Side-chain preferences of a minibinder against a gamma-butyrobetaine hydroxylase-like domain

The surface covered by the binder comprises an exposed strand edge, the loops flanking it, and a neighbouring strand that ends at a proline. It belongs to the gamma-butyrobetaine hydroxylase-like N-terminal domain-containing protein of an Armatimonadota bacterium. All structures here are models, and all binding outcomes are predictions drawn from them.

Target sequence: MTSPASPTLSDIAVSRSEGLCVLTWSDGRVDKLTLTTLRVECPCATCRDVREKRAASPLVVISGPPPSAELLAVEPVGGYAIRFQWADGHSSGIYSYSFLRDLADQLGEDDADSPAD

Starting 88-residue binder: SNPFDQRFSIRFLRLLQSADSEAFSEFLRLMAENPENAVESFRIFLRSAARRGKRFSEEQRREMVELMREDFGVSEEETRRIIREALQ

This is the structural model for those sequences.
């Protein structure tokens, strides 16, 4: 028994001046994410460790400003992911389509509550 | 005004990457520097691949034509002309 196919990414649009990335999916859905969110939520082991340390010690200031979210390039990884190349030299994160979709769902749930506020 | 300076179908990126990964890296660099020059960046991609002896099947050429139209609004006639000139 196979599960229904998950949506794939069909189109990506980036505005570096506005810091936005717009993802268009095979099911027609469109999600907007900031480049800052994408950089902060990089799924590589190093970035994951940083997030875990900050969550464990919320009162501890962990070095200066956040990493730069200036994007240099986007490239596909197989048929299942993309990689961002950041101006700070970071490019080790592999953002699977399911990871991006889950991230967008998480932020979309927050937006869906906005009118009720 | 249109705030987006880079827009690609994933199919287009994968097509170029699979055709010649070295030329694709140059294409990405050119698009990052001059996003409004997609046609010229594509021409440079084709010439770079041709210098390394790469050839494209008719299926690949049809896909290039389709995706240049969809992503950049370039006519089929113009895209086929660009391909012919680059591969001469």
């Amino acid at each position: 028994m196979t599960s229904p196919a998950s949506p794939t990414l069909s189109d990506i649009a980036v505005s570096r001046s506005e810091g936005l990335c717009v993802l268009t999916w095979s099911d027609g859905r469109v999600d907007k994410l900031t480049l800052t969110t994408l950089r902060v939520e990089c799924p590589c082991a190093t970035c994951r460790d940083v997030r875990e340390k900050r969550a464990a010690s919320p009162l501890v200031v962990i070095s200066g400003p956040p990493p730069s979210a200036e994007l240099l390039a986007v490239e596909p990884v197989g048929g299942y992911a993309i990689r961002f190349q950041w101006a700070d030299g970071h490019s080790s994160g592999i953002y699977s389509y399911s990871f991006l979709r889950d991230l967008a769902d998480q932020l979309g749930e927050d937006d869906a509550d906005s009118p009720a506020d | 005004s249109n705030p987006f300076d880079q827009r690609f179908s994933i199919r287009f990126l994968r097509l170029l990457q699979s055709a010649d990964s070295e030329a694709f890296s140059e294409f990405l660099r050119l698009m990052a520097e001059n996003p409004e020059n997609a046609v010229e960046s594509f021409r440079i991609f084709l010439r770079s691949a041709a210098r390394r002896g790469k050839r494209f099947s008719e299926e690949q050429r049809r896909e290039m034509v389709e995706l240049m139209r969809e992503d950049f609004g370039v006519s089929e006639e113009e895209t086929r002309r660009i391909i012919r000139e680059a591969l001469q």

The binder's first strand pairs with the target backbone at Ile12 and Val14, while its first two helices cover the stretch from Leu72 to Pro76. Each mutant is made from, and compared with, the best design so far, called the incumbent. Mutations always concern the binder; residues in three-letter form belong to the target unless labelled otherwise.

1. The first mutation is phenylalanine 8 to leucine, at a strand position whose backbone hydrogen-bonds to Ile12. It seems that leucine, placed in the starting design, is unfavorable to predicted binding. The bond persists and binder Ser9 adds a backbone bond to Asp11, so the contacts do not explain the loss; the ring may fill space that leucine cannot.

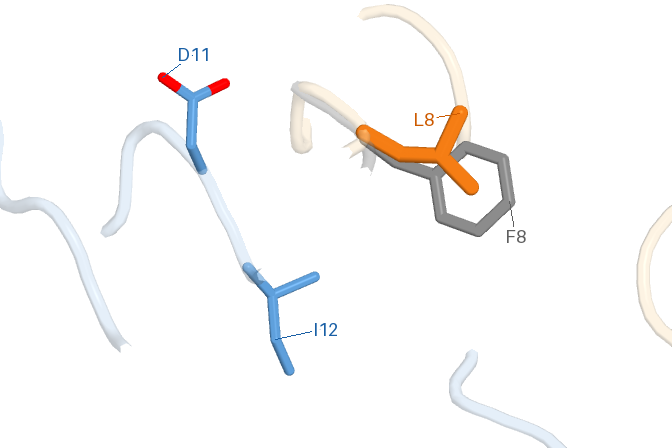
Phenylalanine 8 to leucine beside Asp11 and Ile12, with the old side chain gray, the new one orange and target residues blue. Each close-up shows one of several predicted models, with close polar atoms joined by dashes; the discussion ignores those that don't recur across predictions.

2. Phenylalanine 8 to valine accompanies serine 9 to alanine, replacing the Ile12 partner and a neighbour that grazes Ser10 and Asp11. Against the incumbent, the pair likely loses heavily on predicted binding. The mutant cannot be placed reliably on the target. Smaller side chains may leave the strand poorly supported, although either mutation could be responsible.

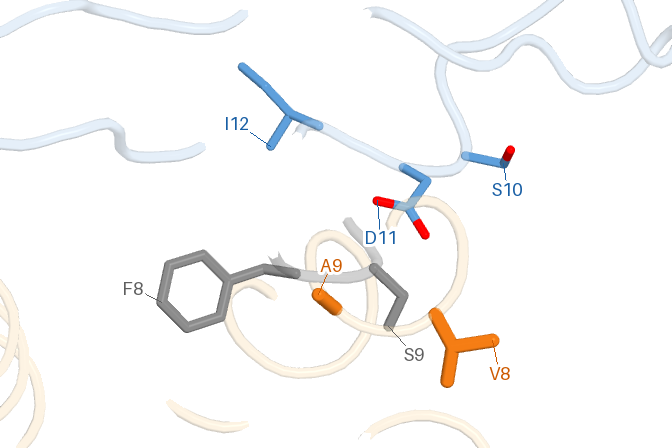
Phenylalanine 8 to valine and serine 9 to alanine, overlaid on the earlier pose near Ser10, Asp11 and Ile12.

3. Phenylalanine 8 to tyrosine, again opposite Ile12, comes with glutamate 36 to histidine, in a loop lacking persistent target contact. The predicted binding call is a gain, and this mutant becomes the incumbent. Tyrosine keeps the backbone bond and also rests against Ile12, while histidine stays off the interface. The ring contact is a plausible cause, but is not isolated.

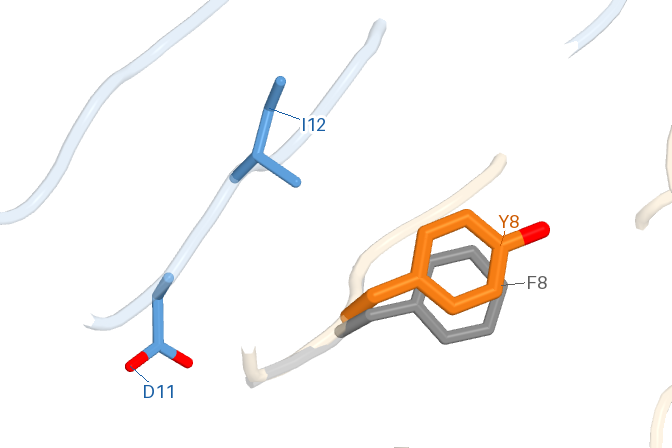
Phenylalanine 8 to tyrosine near Asp11 and Ile12.

4. Phenylalanine 4 to tyrosine alters a loop residue lying across Ala13, Val14, Ser15 and Val22. It seems that this mutation is unfavorable to predicted binding in the incumbent. Tyrosine retains only Ala13 and Val22, suggesting that, in this background, the hydroxyl shifts the ring on a largely nonpolar patch.

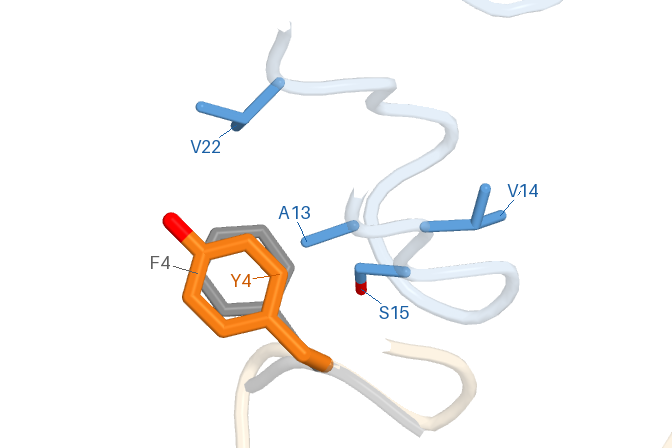
Phenylalanine 4 to tyrosine with Ala13, Val14, Ser15 and Val22.

5. Leucine 13 to tryptophan changes a first-helix contact with Pro76, and proline 35 to tyrosine a loop residue that brushes Arg16. Against the incumbent, the pair likely loses by a wide margin in modelled binding. Tryptophan spreads over Val74, Glu75 and Pro76, and tyrosine remains peripheral. Despite new contacts elsewhere, binder Arg14 and Gln17 lose Pro76, so the bulky indole may be wedging the helix away.

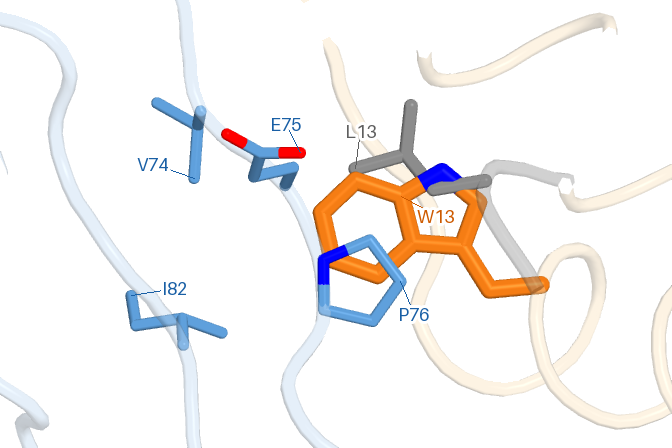
Leucine 13 to tryptophan among Val74, Glu75, Pro76 and Ile82.

6. Aspartate 5 to glutamate changes a strand residue that pairs with Val14 and forms a salt bridge with Arg16; serine 25 to glutamine changes a second-helix residue with no lasting contact. The predicted binding call is a gain, and both mutations are carried forward. Glutamate keeps the pairing but exchanges the salt bridge for contact with Ser15 and hydrogen bonds to Ser17 and the Arg16 backbone. Glutamine bonds to Glu75 and Gln85. Longer reach may help at either site.

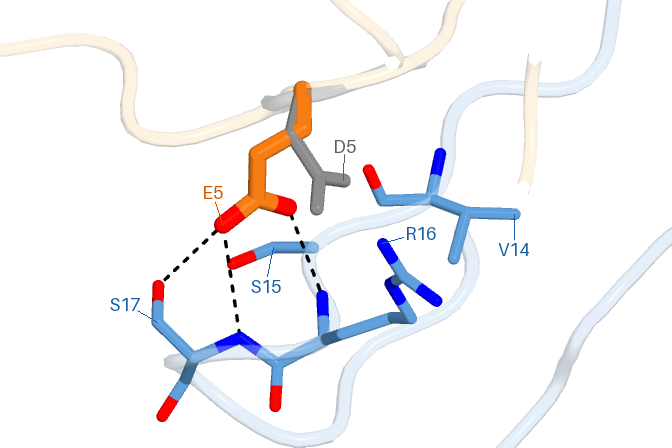
Aspartate 5 to glutamate alongside Val14, Ser15, Arg16 and Ser17.

7. Tyrosine 8 to isoleucine revisits the backbone partner of Ile12. It seems that isoleucine, placed in the incumbent, is strongly unfavorable to predicted binding. The pairing survives, but hydrogen bonds from binder Arg14 to the Gly78 backbone and from binder Gln25 to Gln85 disappear. As every aliphatic replacement here fares poorly, an aromatic ring may help seat the helices as well as the strand.

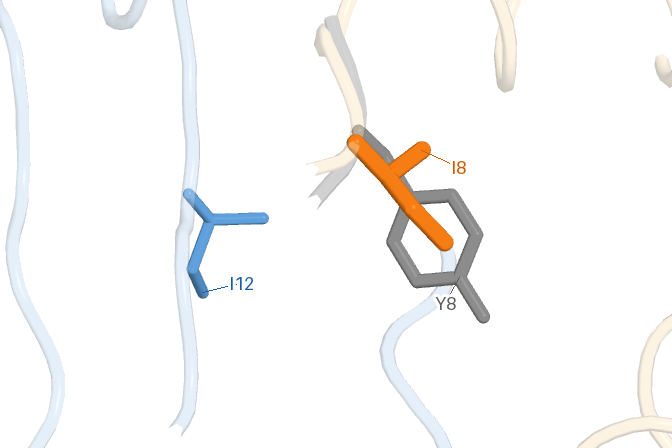
Tyrosine 8 to isoleucine next to Ile12.

8. Glutamine 6 to leucine changes a strand residue that meets the target through backbone bonding with Val14. Against the incumbent, leucine likely wins on predicted binding, and it is retained. It preserves the pairing and leans on Arg16, while binder Glu5 gains contact with Arg16 and binder Leu28 with Glu75. Arginine has a nonpolar stem beneath its charged tip, which leucine probably covers well.

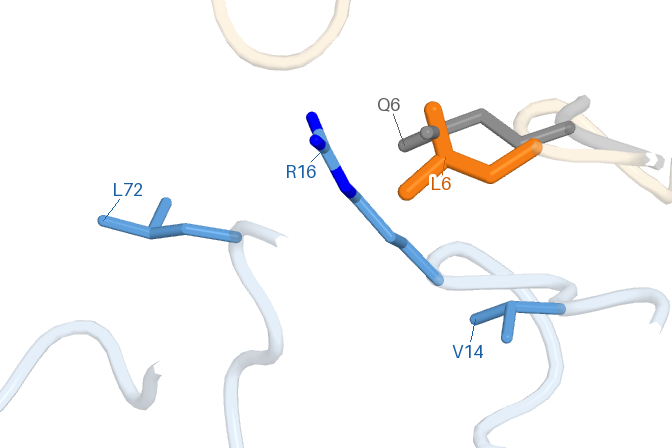
Glutamine 6 to leucine near Val14, Arg16 and Leu72.

9. Leucine 6 to phenylalanine replaces that Arg16 contact, and isoleucine 10 to valine shortens a first-helix residue that touches Leu9 and bonds to the Ser10 backbone. The predicted binding call is a large loss. Phenylalanine lies against Val14 instead of Arg16, whereas valine keeps its contacts and adds Ile12. Uncovering Arg16 may contribute, and relief of a like-charge approach between binder Asp71 and target Asp11 does not compensate.

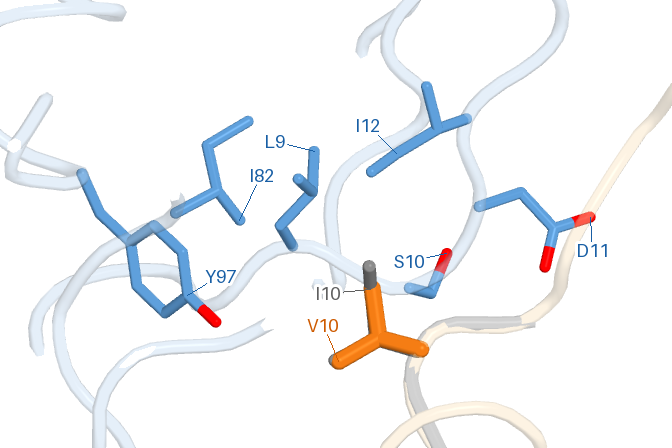
Isoleucine 10 to valine with Leu9, Ser10, Ile12, Ile82 and Tyr97.

10. Phenylalanine 24 to glycine removes a ring lying on Glu75 and Pro76, and glutamine 25 to methionine removes a hydrogen bond to Glu75. It seems that these second-helix mutations are together strongly unfavorable to predicted binding. Glycine makes no stable contact, methionine only skims Glu75, and binder Arg14 and Leu28 lose Pro76 and Glu75, respectively. A cavity and a more flexible helix are plausible causes, though methionine may share responsibility.

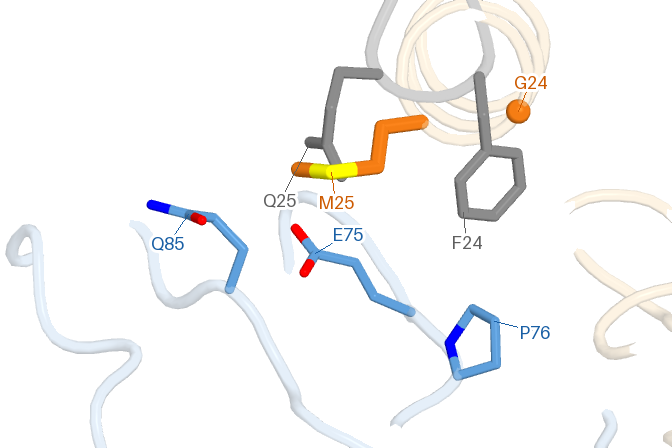
Phenylalanine 24 to glycine and glutamine 25 to methionine facing Glu75, Pro76 and Gln85.

11. Isoleucine 10 to valine, beside Leu9 and Ser10, now accompanies arginine 14 to methionine, where arginine touches Pro76 and bonds to the Gly78 backbone. Against the incumbent, the pair likely loses on predicted binding. Valine preserves its contacts, and methionine lies against Pro76 and Gly79 without the hydrogen bond. That missing bond, or valine's smaller volume, could account for the decline.

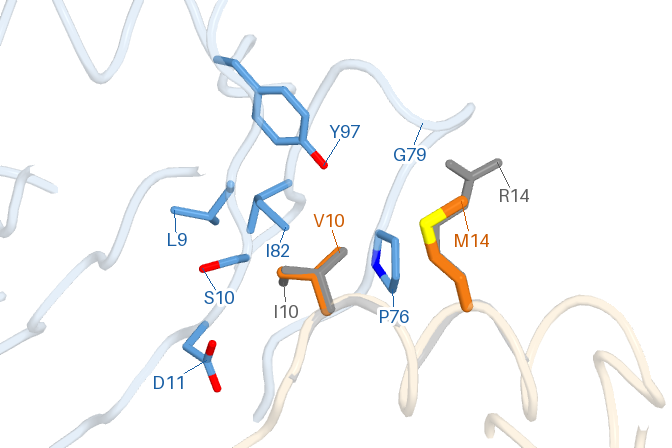
Isoleucine 10 to valine and arginine 14 to methionine with Leu9, Ser10, Pro76 and Gly79.

12. Glutamate 5 to aspartate shortens the residue running along Val14 to Ser17, and glutamine 25 to arginine replaces the partner of Glu75. The predicted binding call is essentially no change, so the incumbent stays. Aspartate gives up Ser15 and Ser17 but restores the Arg16 salt bridge, while arginine finds no regular partner. Either acid apparently serves, and the Glu75 bond looks dispensable, unless opposing effects cancel.

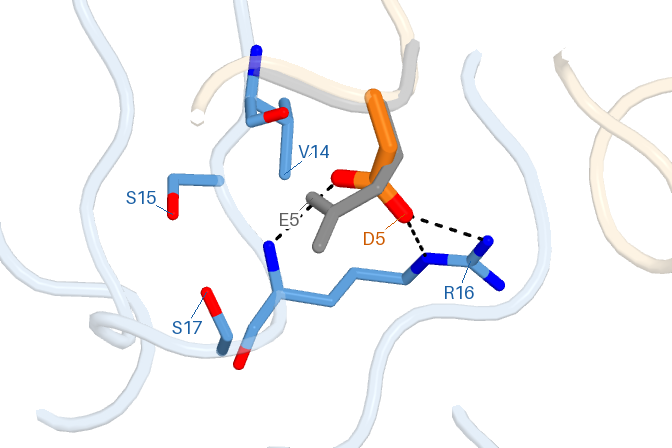
Glutamate 5 to aspartate alongside Val14, Ser15, Arg16 and Ser17.

13. Leucine 6 to asparagine and arginine 14 to alanine replace the side chains that meet Arg16 and the Pro76 to Gly78 turn, respectively. It seems that the combination is strongly unfavorable to predicted binding. Asparagine keeps only the Val14 pairing, and alanine scarcely reaches Pro76. Shorter side chains probably weaken both regions, in unknown proportions.

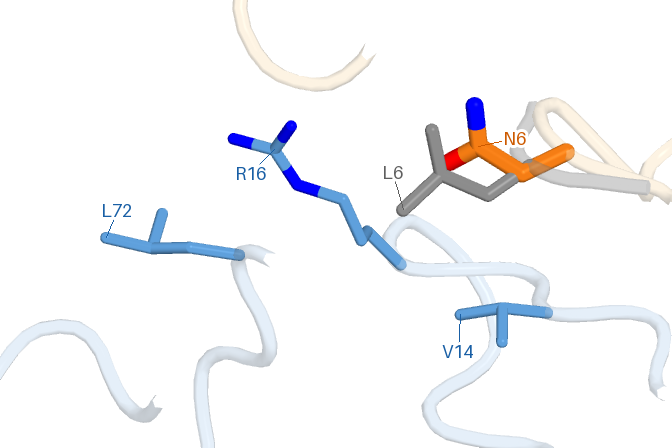
Leucine 6 to asparagine near Val14, Arg16 and Leu72.

14. Phenylalanine 4 to threonine removes the ring over Ala13 to Ser15 and Val22, while leucine 13 to methionine alters a Pro76 contact. Against the incumbent, the pair likely loses heavily on predicted binding. Methionine still meets Pro76, but threonine moves to bond with Arg16 and Ser17, and the backbone bonds of binder Pro3 to Ser15 and binder Glu5 to Val14 vanish. The ring may therefore hold the start of the strand in register.

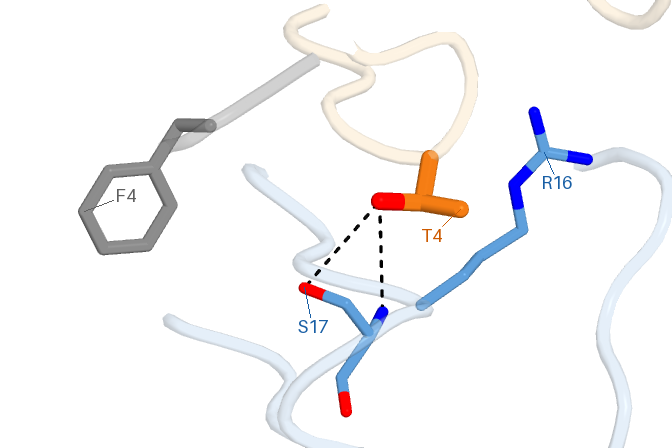
Phenylalanine 4 to threonine near Arg16 and Ser17, with the old binder overlaid on the new pose.

15. Leucine 6 to glutamate, beside Arg16, is combined with arginine 14 to serine, at the contact with Pro76 and Gly78. The predicted binding call is a large loss. Glutamate forms a salt bridge with Arg16, but serine hardly reaches Pro76, and binder Pro3 and Glu5 lose their bonds to Ser15 and Ser17. An exposed charge pair is probably insufficient to replace the leucine and arginine contacts together.

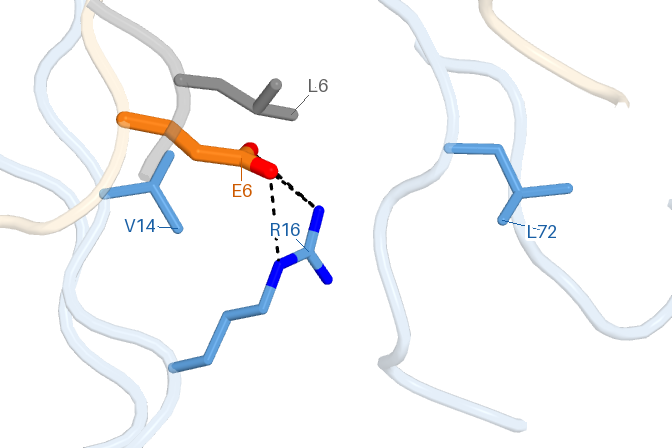
Leucine 6 to glutamate near Val14, Arg16 and Leu72.

16. Alanine 32 to glutamine enlarges a second-helix residue that touches Leu72 and bonds through its backbone to Arg16. It seems that glutamine, placed in the incumbent, is unfavorable to predicted binding. Both interactions remain, so the contacts offer no explanation, although space beside Leu72 may be limited.

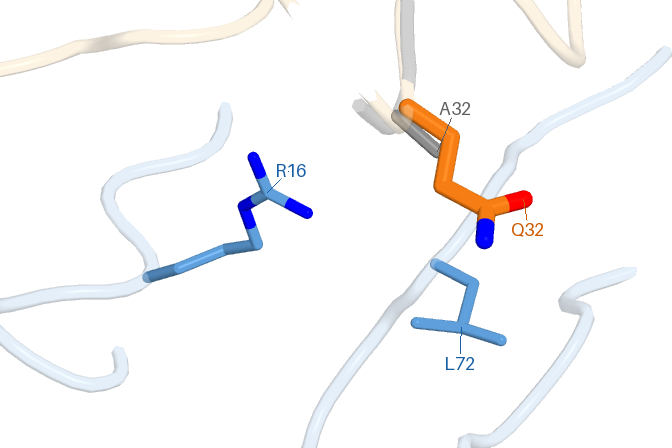
Alanine 32 to glutamine with Arg16 and Leu72.

17. Leucine 13 to alanine trims a Pro76 contact, and alanine 32 to phenylalanine enlarges the residue beside Arg16 and Leu72. Against the incumbent, the pair likely loses by a wide margin in modelled binding. Alanine still meets Pro76, and phenylalanine touches Arg16 and Leu71 through Val74, yet binder Phe24 loses Glu75. The added contacts may reflect crowding, though reduced cover of Pro76 could also matter.

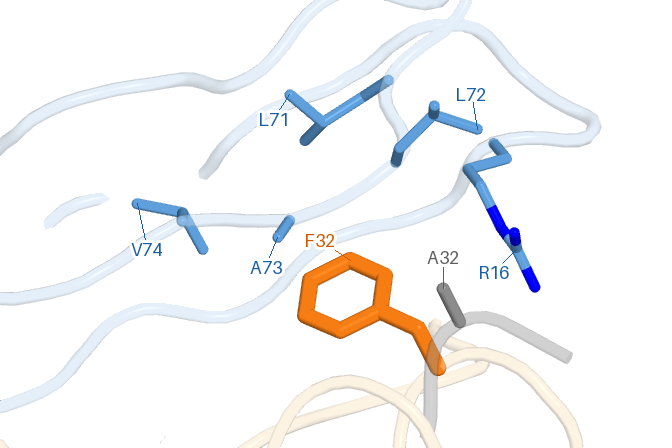
Alanine 32 to phenylalanine against Arg16 and Leu71 through Val74.

18. Phenylalanine 4 to tyrosine, over Ala13 to Ser15 and Val22, is paired with glutamine 25 to asparagine, at the Glu75 hydrogen bond. The predicted binding call is essentially no change, and the incumbent stays. Tyrosine now keeps the whole patch, unlike in mutant 4, while asparagine only grazes Glu75. The hydroxyl may be tolerated when the ring stays seated, and position 25 again appears forgiving.

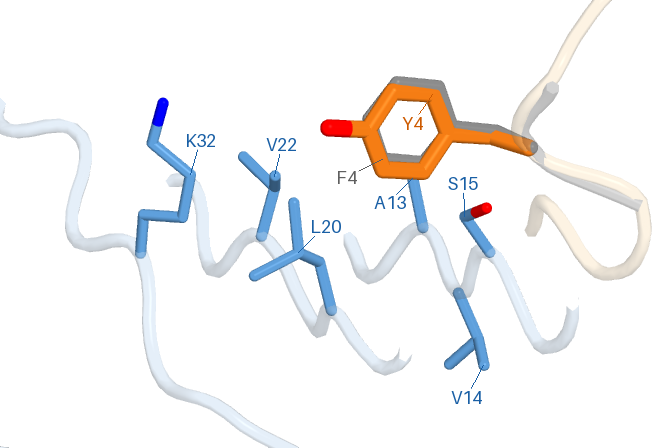
Phenylalanine 4 to tyrosine with Ala13, Val14, Ser15, Leu20 and Val22.

The best design overall is mutant 8, whose interface is modelled with confidence and whose predicted binding far exceeds that of the starting design. It carries aspartate 5 to glutamate, glutamine 6 to leucine, phenylalanine 8 to tyrosine, serine 25 to glutamine and glutamate 36 to histidine.

Final sequence: SNPFELRYSIRFLRLLQSADSEAFQEFLRLMAENPHNAVESFRIFLRSAARRGKRFSEEQRREMVELMREDFGVSEEETRRIIREALQ

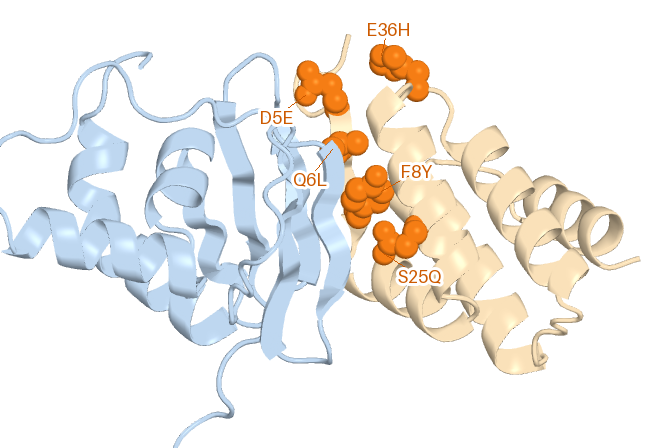
The final complex, with the target pale blue, the binder pale orange and side chains that differ from the start as orange spheres.

Against this target, the predictions favor a binder strand paired with Ile12 and Val14 and supported by well-fitted side chains. They favor phenylalanine at binder position 4 over Ala13 and Val22, either acid at 5 near Arg16, leucine at 6 against Arg16, and an aromatic ring at 8, tyrosine in the best design. In the helices, they favor keeping isoleucine at 10 beside Leu9, leucine at 13 and phenylalanine at 24 around Pro76, arginine at 14 reaching Gly78, and alanine at 32 beside Leu72. Apart from position 32, this helical evidence comes from paired mutations and is less certain. Position 25 appears to accept several polar residues.

The predictions argue against aliphatic replacements at 8, against bulk at 13 or 32 even when it adds contacts, and against small or polar substitutes for the side chains at 4, 6, 14 and 24.